# Designing a minibinder for a nucleotide-binding loop

One lysine stands out at this site: it sits in a glycine-rich loop of the kind that grips nucleotide phosphates in many ATP-binding proteins. The target is the NadR/Ttd14 AAA domain-containing protein from Phenylobacterium, and the binder is a 63-residue minibinder. The structures described here, and every effect on binding, are a structure prediction model's output; none has been tested in a laboratory.

Target sequence: MIVSKPNFFLLTGGPGVGKTTLIEQLRARGERCVEETHRRVIRDEVQSGGSAVPWIDSQAYGERTAREDIAIFNSMIDVEERVFFDRGVPDTGGAGFTPPPWFAEALHTRRYNAHVFVPPPWREIYAQDAERKQTFEDCLATHEVVLKAYRALGYQPVLLPLTDVETRAEFVLAYVEGTSA

Starting binder sequence: MTFLEYLKSEDPEAYEELKERLSATTTQAEALDAMWDFFDENGFDDLDPDDFIEIMEEWEKSR

The two are predicted to dock like this:
């Protein structure tokens, strides 16, 4: 059964693009926001003496994180107000994770809004510092991997403008109000 | 480029601080908390687990 939640808006992206700051700005504006799961999953696993952490058993870690993200999605099916997610089910996995059939099924049956917000790496800042140019190329590579993955799942990435976080939040909210169905 | 390579080249004082904080820990839980405290204090809160696997693997080898 496909569950489509057009009121669930994903924010995703590579490292160092200001996604956390944007989530905090949206929350400060009264939006309901769901935090990413990876730190909680890792902390819980380490404290329980388990091995499902990325540096020990990356497959088990990926499966545990995927189950948490799916469980969060399913727990909110009856929520009708808009919700912003700091990454979600499509962001689960990485090196050493082979999607099991139940996760591959969830990618198709648990659907967020088709428009996924992506803060891009900011070239102008990186280009002003020769040492940071190499870091920008790594951020750009990760950014392209994320875009490709989301497009392969049928989502449409929406690149955020290269501007301050308040203006980025306004862009997101205006976009959401213009495309709400 | 790994996160450790990036940090060593861009902010060697922060790199040495991270290594020092981690060297003072004896359990995996302590190392994890020290690493995340370091990230939060230095603005690295967007990192994925894949970005810091090297840190935790090296900690395991050095204890």

The lysine is the target's Lys19. Around it lie the loop from Gly14 to Gly18, a basic stretch with His38, Arg39 and Arg43, and a greasy patch formed by Ile42, Val46, Trp55 and Ile56. The starting design meets this surface mainly with helix 3, helix 4 and the acidic loop between them. It serves as the first running best, and a mutant replaces it only if predicted to be better.

## The greasy patch around Trp55

Problem: The first mutant carries two mutations, L32F in the middle of helix 3 and M56L in helix 4. Can this interface accept a larger aromatic at one position and a different aliphatic at the other?

Solution: The pair is predicted to be harmful, and the running best stays. In the running best, the binder's Leu32 rests against the target's Ile42 and Val46, while its Met56 covers Trp55. The mutant's modelled placement is too uncertain to read, so the contacts neither explain the drop nor show which mutation matters more.

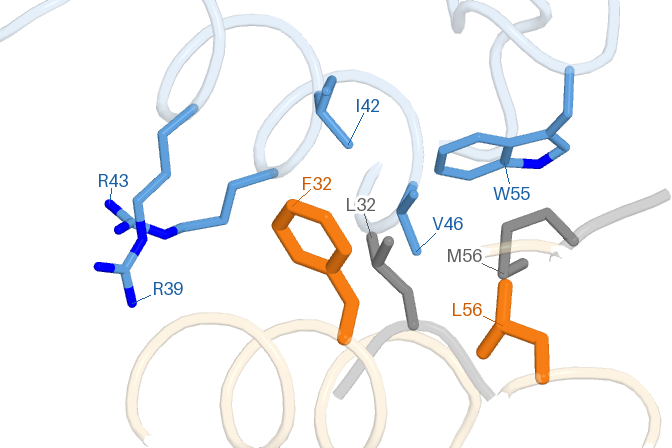
Close-up of L32F and M56L near the target's Arg39, Ile42, Arg43, Val46 and Trp55, with old side chains gray, new ones orange and target residues blue. Here and below, any dashes link polar atoms that lie close in one sampled model; the text follows the consensus of the predictions, so the two can differ.

Problem: L47M changes one residue in the binder's loop between helices 3 and 4. Does swapping one flexible, greasy side chain for another matter here?

Solution: The mutation is predicted to be harmless, and with no real gain the running best is kept. Leu47 only grazes the target's Pro15 and His38, and Met47 does the same. The binder's neighbouring Asp48 loses its salt bridge with the target's Arg87, yet the prediction hardly moves. The likeness of the two side chains in size and polarity probably accounts for the tie.

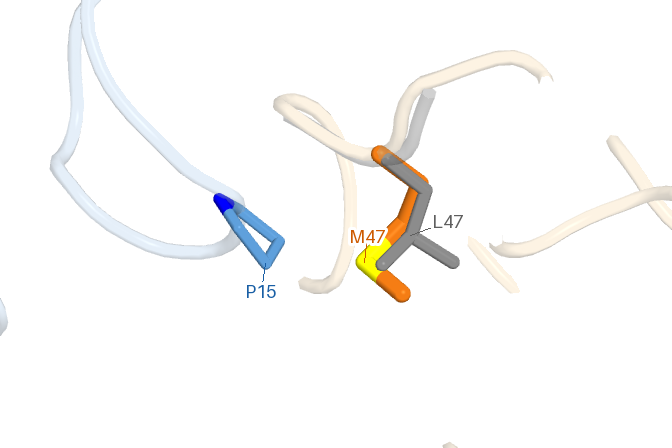
Close-up of L47M beside the target's Pro15.

Problem: E60L replaces a charged residue near the end of helix 4 with a greasy one. What does the target offer a leucine there?

Solution: This mutant is a better predicted binder and becomes the running best. Glu60 has no lasting contact with the target, whereas Leu60 lies against its Trp55 and Ile56. The binder's Gln28 also gains a hydrogen bond to Trp55, and its Glu57 now rests on that same ring. Some polar contacts disappear: Glu10 with Arg132, Asp48 with Arg87, and a backbone hydrogen bond from Asp45 to Thr20. A greasy side chain probably suits this greasy patch better than a charged one, enough to outweigh those losses.

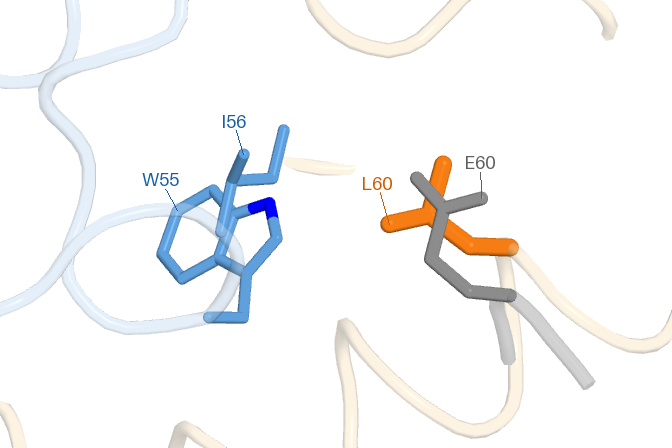
Close-up of E60L beside the target's Trp55 and Ile56.

## The glycine-rich loop and Lys19

Problem: The next mutant combines A29M, in helix 3, with D45E, in the loop that faces the target's glycine-rich segment. One side chain grows longer and greasier; the other keeps its charge and gains length. Do they help together?

Solution: Together they are expected to make a stronger binder, and the mutant is carried forward. Ala29 just brushes the target's Val46, while Met29 covers Arg43, Val46 and Gln47. Asp45 has only slight contact with Gly16 and Thr20. Glu45 forms a backbone-to-backbone hydrogen bond with Gly16, and its side chain hydrogen-bonds to Thr21, including that residue's backbone. Extra length may let both side chains reach more of the target, but the gain can't be divided between them.

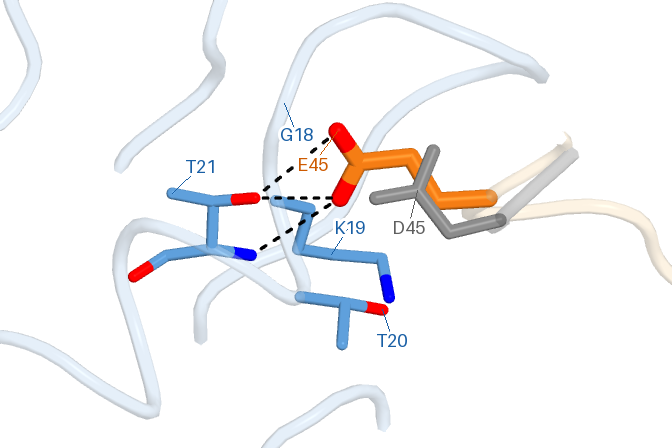
Close-up of D45E beside the target's Gly18, Lys19, Thr20 and Thr21.

Problem: M29L trims the new methionine in helix 3, and D46A removes the acid from the loop residue next to Glu45. Can the interface spare them?

Solution: This mutant scores far below the running best in the predictions and is dropped. Leu29 keeps its hold on the target's Val46 and Gln47 but loses Arg43. The change at 46 is more sweeping. Asp46 forms a salt bridge with Lys19 and hydrogen bonds along the backbone from Val17 to Thr20, while Ala46 merely grazes Pro15. Glu45 loses some of its own hydrogen bonds as well. Alanine has no charge to offer Lys19, which probably contributes, although the two mutations are not separated.

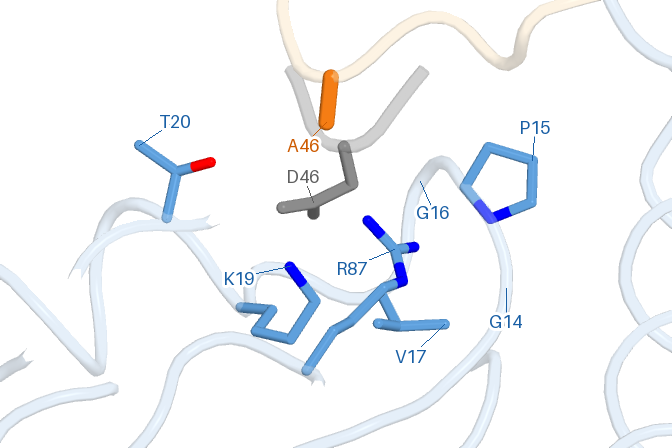
Close-up of D46A beside the target's Gly14, Pro15, Gly16, Val17, Lys19, Thr20 and Arg87.

## The face of helix 3 and the binder's first residues

Problem: E10R reverses a charge in helix 1, and Q28F puts an aromatic ring near the start of helix 3. Does the target welcome either change?

Solution: The pair is predicted to be very harmful, so the running best is unchanged. Glu10 sits close to the target's acidic Asp129 and Glu131, an arrangement that looks unfavourable on charge alone. Gln28 rests on Val46 and Trp55 and hydrogen-bonds to Trp55. Phenylalanine cannot make that side-chain hydrogen bond, which may be part of the trouble. The mutant's pose is not reliable, however, so the contacts leave the cause open.

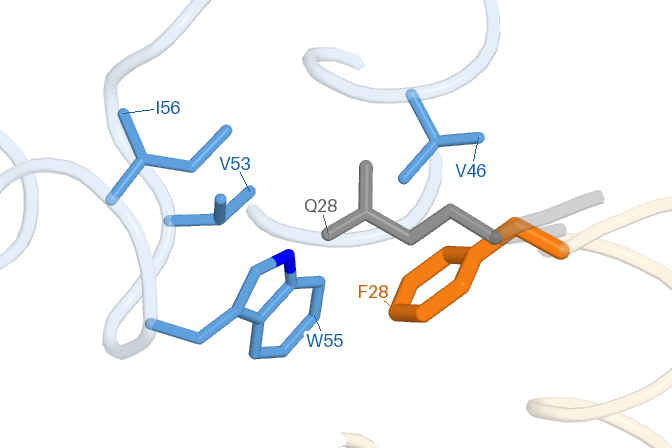
Close-up of Q28F beside the target's Val46, Val53, Trp55 and Ile56.

Problem: W36F changes only the large aromatic on helix 3. Is a smaller ring enough?

Solution: The mutant is a poorer predicted binder and is set aside. Trp36 spreads over the target's Arg39, Ile42 and Arg43; Phe36 keeps the two arginines but loses Ile42. The binder's Gln28 also stops resting on Trp55. As this mutation stands alone, the drop can be traced to it, and the smaller ring's reduced coverage is a likely reason.

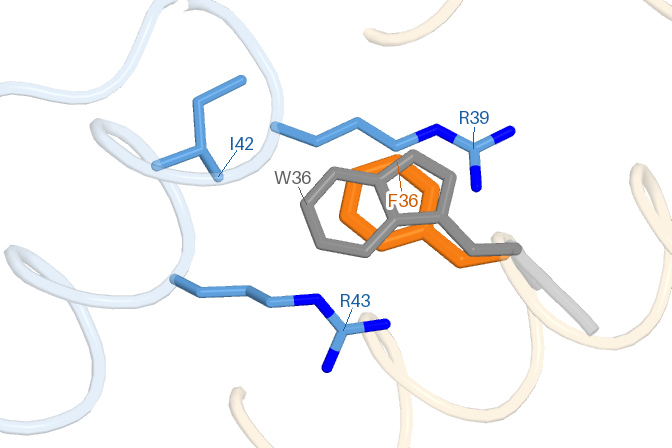
Close-up of W36F beside the target's Arg39, Ile42 and Arg43.

Problem: M1F alters the binder's first residue, and L32D places a negative charge in the middle of helix 3. How does the interface respond?

Solution: It is expected to be a far weaker binder, and the running best holds. Met1 reaches the target's Asp138 through a backbone hydrogen bond, and Leu32 nestles among Ile42, Val46 and Trp55. An acid is a poor match for that greasy pocket, which may explain much of the fall. The mutant's placement is too unsure to confirm this or to clear M1F.

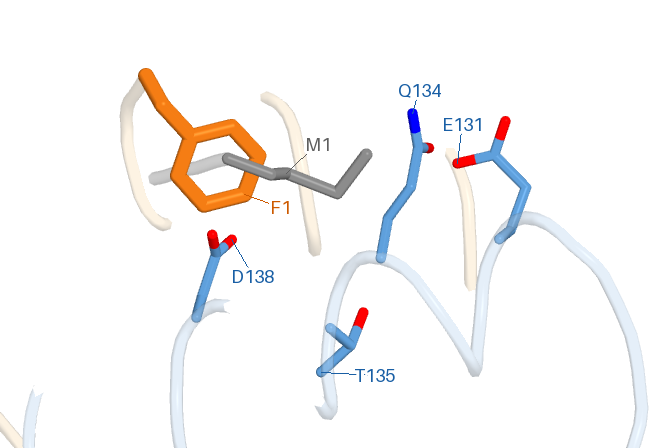
Close-up of M1F, with the mutant laid onto the earlier design's pose, beside the target's Glu131, Gln134, Thr135 and Asp138.

Problem: Q28K swaps a neutral polar residue for a positive one in helix 3, while E57Q removes a negative charge from helix 4. Do these positions tolerate the new polar groups?

Solution: The mutant scores far below the running best in the predictions and goes no further. Gln28 touches the target's Val46 and Trp55 and hydrogen-bonds to Trp55; Lys28 only skims Val46. Gln57 has a weaker hold on Trp55 than Glu57 does, and the binder's Glu45 loses its side-chain hydrogen bonds to Thr21. Weaker contact with Trp55 fits the result, but the two mutations share the blame.

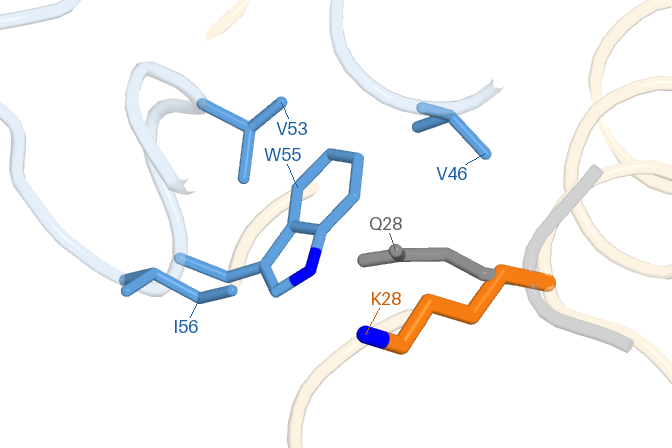
Close-up of Q28K beside the target's Val46, Val53, Trp55 and Ile56.

## The basic corner at His38 and Arg39

Problem: P12L changes a residue in helix 2, and L47D puts an acid in the loop position where methionine was tried earlier. What does the charge do there?

Solution: The mutant is predicted to be helpful and becomes the new running best. Neither Pro12 nor Leu12 has lasting contact with the target. Leu47 only skims Pro15, His38 and Arg87, whereas Asp47 forms a salt bridge with Arg39, a side-chain hydrogen bond to His38, and backbone hydrogen bonds to His38 and Arg87. Gln28 no longer rests on Trp55. Opposite charges probably favour Asp47 beside Arg39, though P12L could still act indirectly, through the binder's own fold.

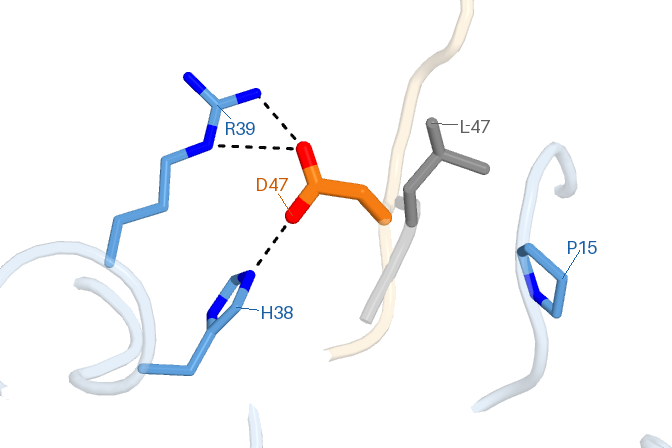
Close-up of L47D beside the target's Pro15, His38 and Arg39.

Problem: D46A returns on this new background, now joined by S9A in helix 1. Can the acid at 47 make up for the one removed at 46?

Solution: It is predicted to be very harmful, and the running best survives. Position 9 has no steady contact with the target before or after. Asp46 gives up its salt bridge with Lys19 and its hydrogen bonds from Val17 to Thr20, and Ala46 offers only a backbone hydrogen bond to His38. Asp47 gains a salt bridge with Arg87, but Glu45 loses its hydrogen bonds to Gly16 and Thr21. D46A is now part of two steep predicted drops with different partners, which points to the missing acid without proving it.

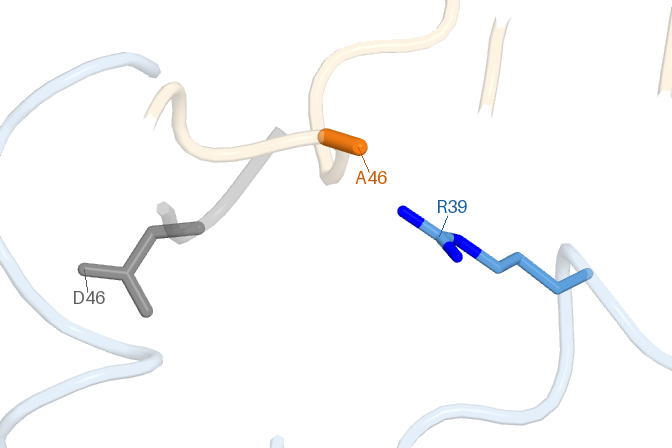
Close-up of D46A, with the old binder laid onto the new pose, beside the target's Arg39.

Problem: W36Y gives helix 3 a ring with a hydroxyl, and D47Q keeps a polar side chain in the loop but removes its charge. Is polarity a fair substitute for size and charge?

Solution: The mutant is expected to be a weaker binder, so nothing changes hands. Tyr36 hydrogen-bonds to the backbone of the target's Arg39 and still covers Arg39 and Arg43, but it loses Ile42, just as phenylalanine did. Gln47 has no steady contact, so the salt bridge with Arg39 and the hydrogen bonds to His38 and Arg87 are gone. Neutral glutamine cannot pair with Arg39's charge, a likely part of the loss.

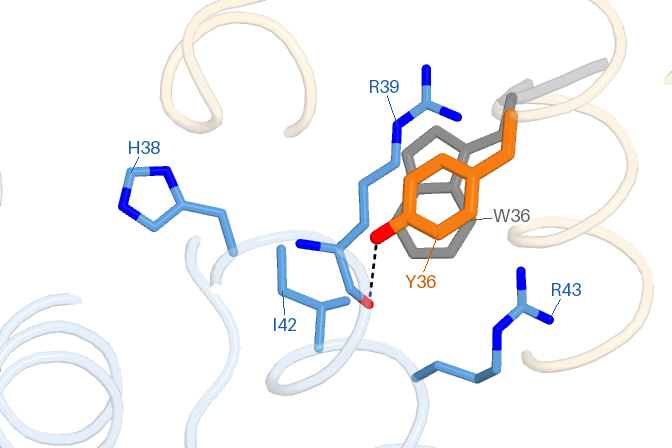
Close-up of W36Y beside the target's His38, Arg39, Ile42 and Arg43.

## Where the acidic loop meets helix 4

Problem: E45D shortens the acid facing the glycine-rich loop, and F52L replaces an aromatic in helix 4 with a smaller aliphatic. Does the binder hold its position?

Solution: It is a poorer predicted binder, and the whole binder shifts on the target. Asp45 keeps only a side-chain hydrogen bond to the backbone of Gly16, losing Gly18, Thr20 and Thr21. Leu52 still covers Trp55 but no longer reaches His38 or Ile42. New salt bridges, from Asp46 to Arg39 and from Asp47 to Arg87, do not rescue the prediction. Both side chains are smaller, so reduced reach is a plausible cause, shared between them.

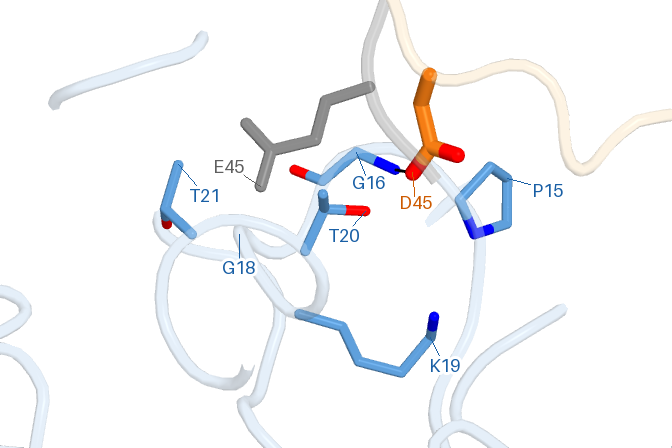
Close-up of E45D beside the target's Pro15, Gly16, Gly18, Lys19, Thr20 and Thr21.

Problem: N42E adds a charge late in helix 3, and F52Y adds a hydroxyl to the helix 4 aromatic. Does the extra polarity pay?

Solution: The pair is predicted to be harmless, level with the running best, which is retained. Position 42 has no steady contact with the target either way. Tyr52 keeps Phe52's hold on His38, Ile42 and Trp55 and adds a hydrogen bond to His38. Elsewhere the binder's Asp50 gains a hydrogen bond to the backbone of Ala95, while Asp47 loses its backbone hydrogen bond to Arg87. The retained aromatic ring probably explains why so little changes.

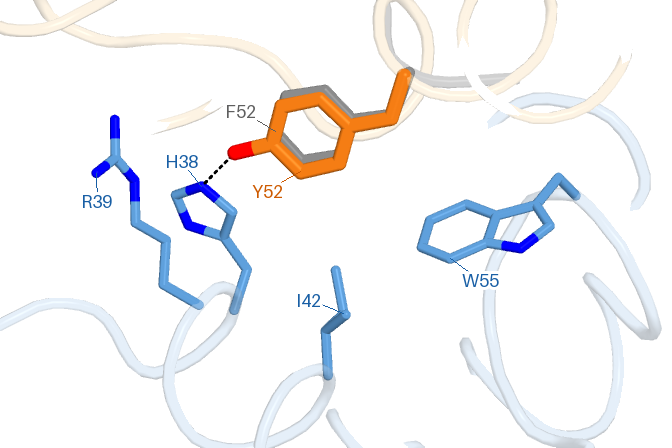
Close-up of F52Y beside the target's His38, Arg39, Ile42 and Trp55.

Problem: Q28L makes helix 3 greasier near Trp55, and D47W replaces the loop's acid with a bulky aromatic. Can greasy surface stand in for polar contacts?

Solution: The mutant is predicted to be very harmful and is rejected. Leu28 rests on Val46 and Trp55 but lacks Gln28's hydrogen bond to Trp55. Trp47 only skims Pro15 and His38, without the salt bridge to Arg39, and Glu45 loses its backbone hydrogen bond with Gly16. An uncharged ring is probably a poor partner for this basic corner, though Q28L may contribute too.

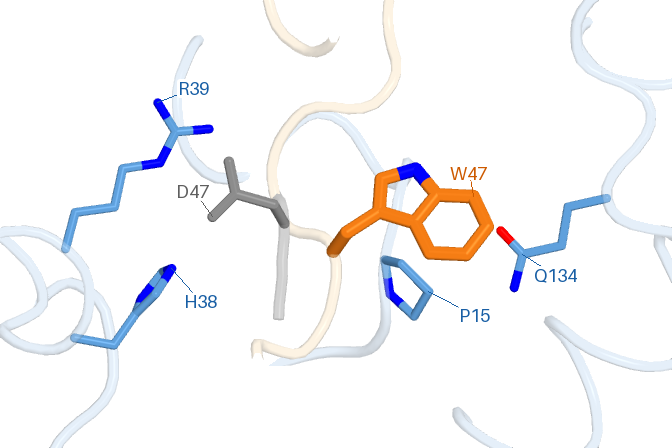
Close-up of D47W beside the target's Pro15, His38, Arg39 and Gln134.

## What this target wants from a binder

The overall best is the mutant that brought in P12L and L47D, on top of E60L, A29M and D45E. It is predicted to be a far better binder than the starting design.

Final binder sequence: MTFLEYLKSEDLEAYEELKERLSATTTQMEALDAMWDFFDENGFEDDDPDDFIEIMEEWLKSR

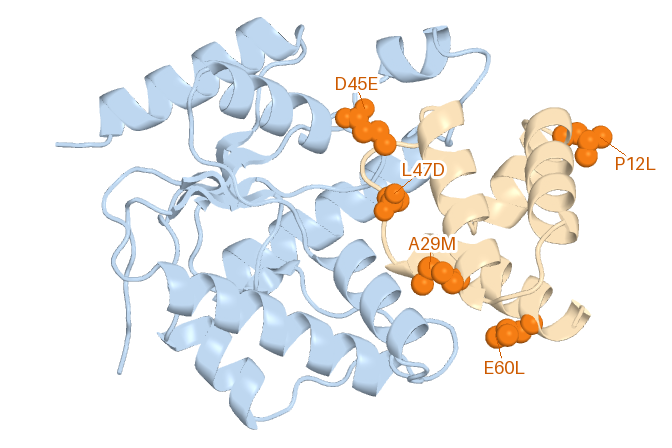
The whole final complex, with the target pale blue, the binder pale orange and the side chains that differ from the start shown as orange spheres.

The predictions favor an acidic loop against the basic and glycine-rich parts of the target. Position 46 wants aspartate for Lys19 and the neighbouring backbone, and alanine is best avoided. Position 47 appears to want aspartate for His38 and Arg39; leucine and methionine are equivalent there, while glutamine and tryptophan appear only in poorer mutants. Position 45 seems to prefer glutamate to the shorter aspartate, though both comparisons include a second mutation.

On helix 3, tryptophan at 36 is the clearest preference, since phenylalanine alone is predicted to be worse. Leucine at 32 suits the greasy pocket; phenylalanine and aspartate both appear in poorer mutants. Glutamine at 28 is the safest choice, as phenylalanine, lysine and leucine each accompany a steep drop. Methionine at 29 offers broad contact, but its own share of the benefit is unknown.

On helix 4, position 52 favors an aromatic, either phenylalanine or tyrosine. Leucine at 60 beats glutamate on its own, although its contact with Trp55 is not among the steady ones in the final model. What to avoid, then, is losing acids near Lys19 and Arg39, or placing charge in the pocket around Ile42 and Val46.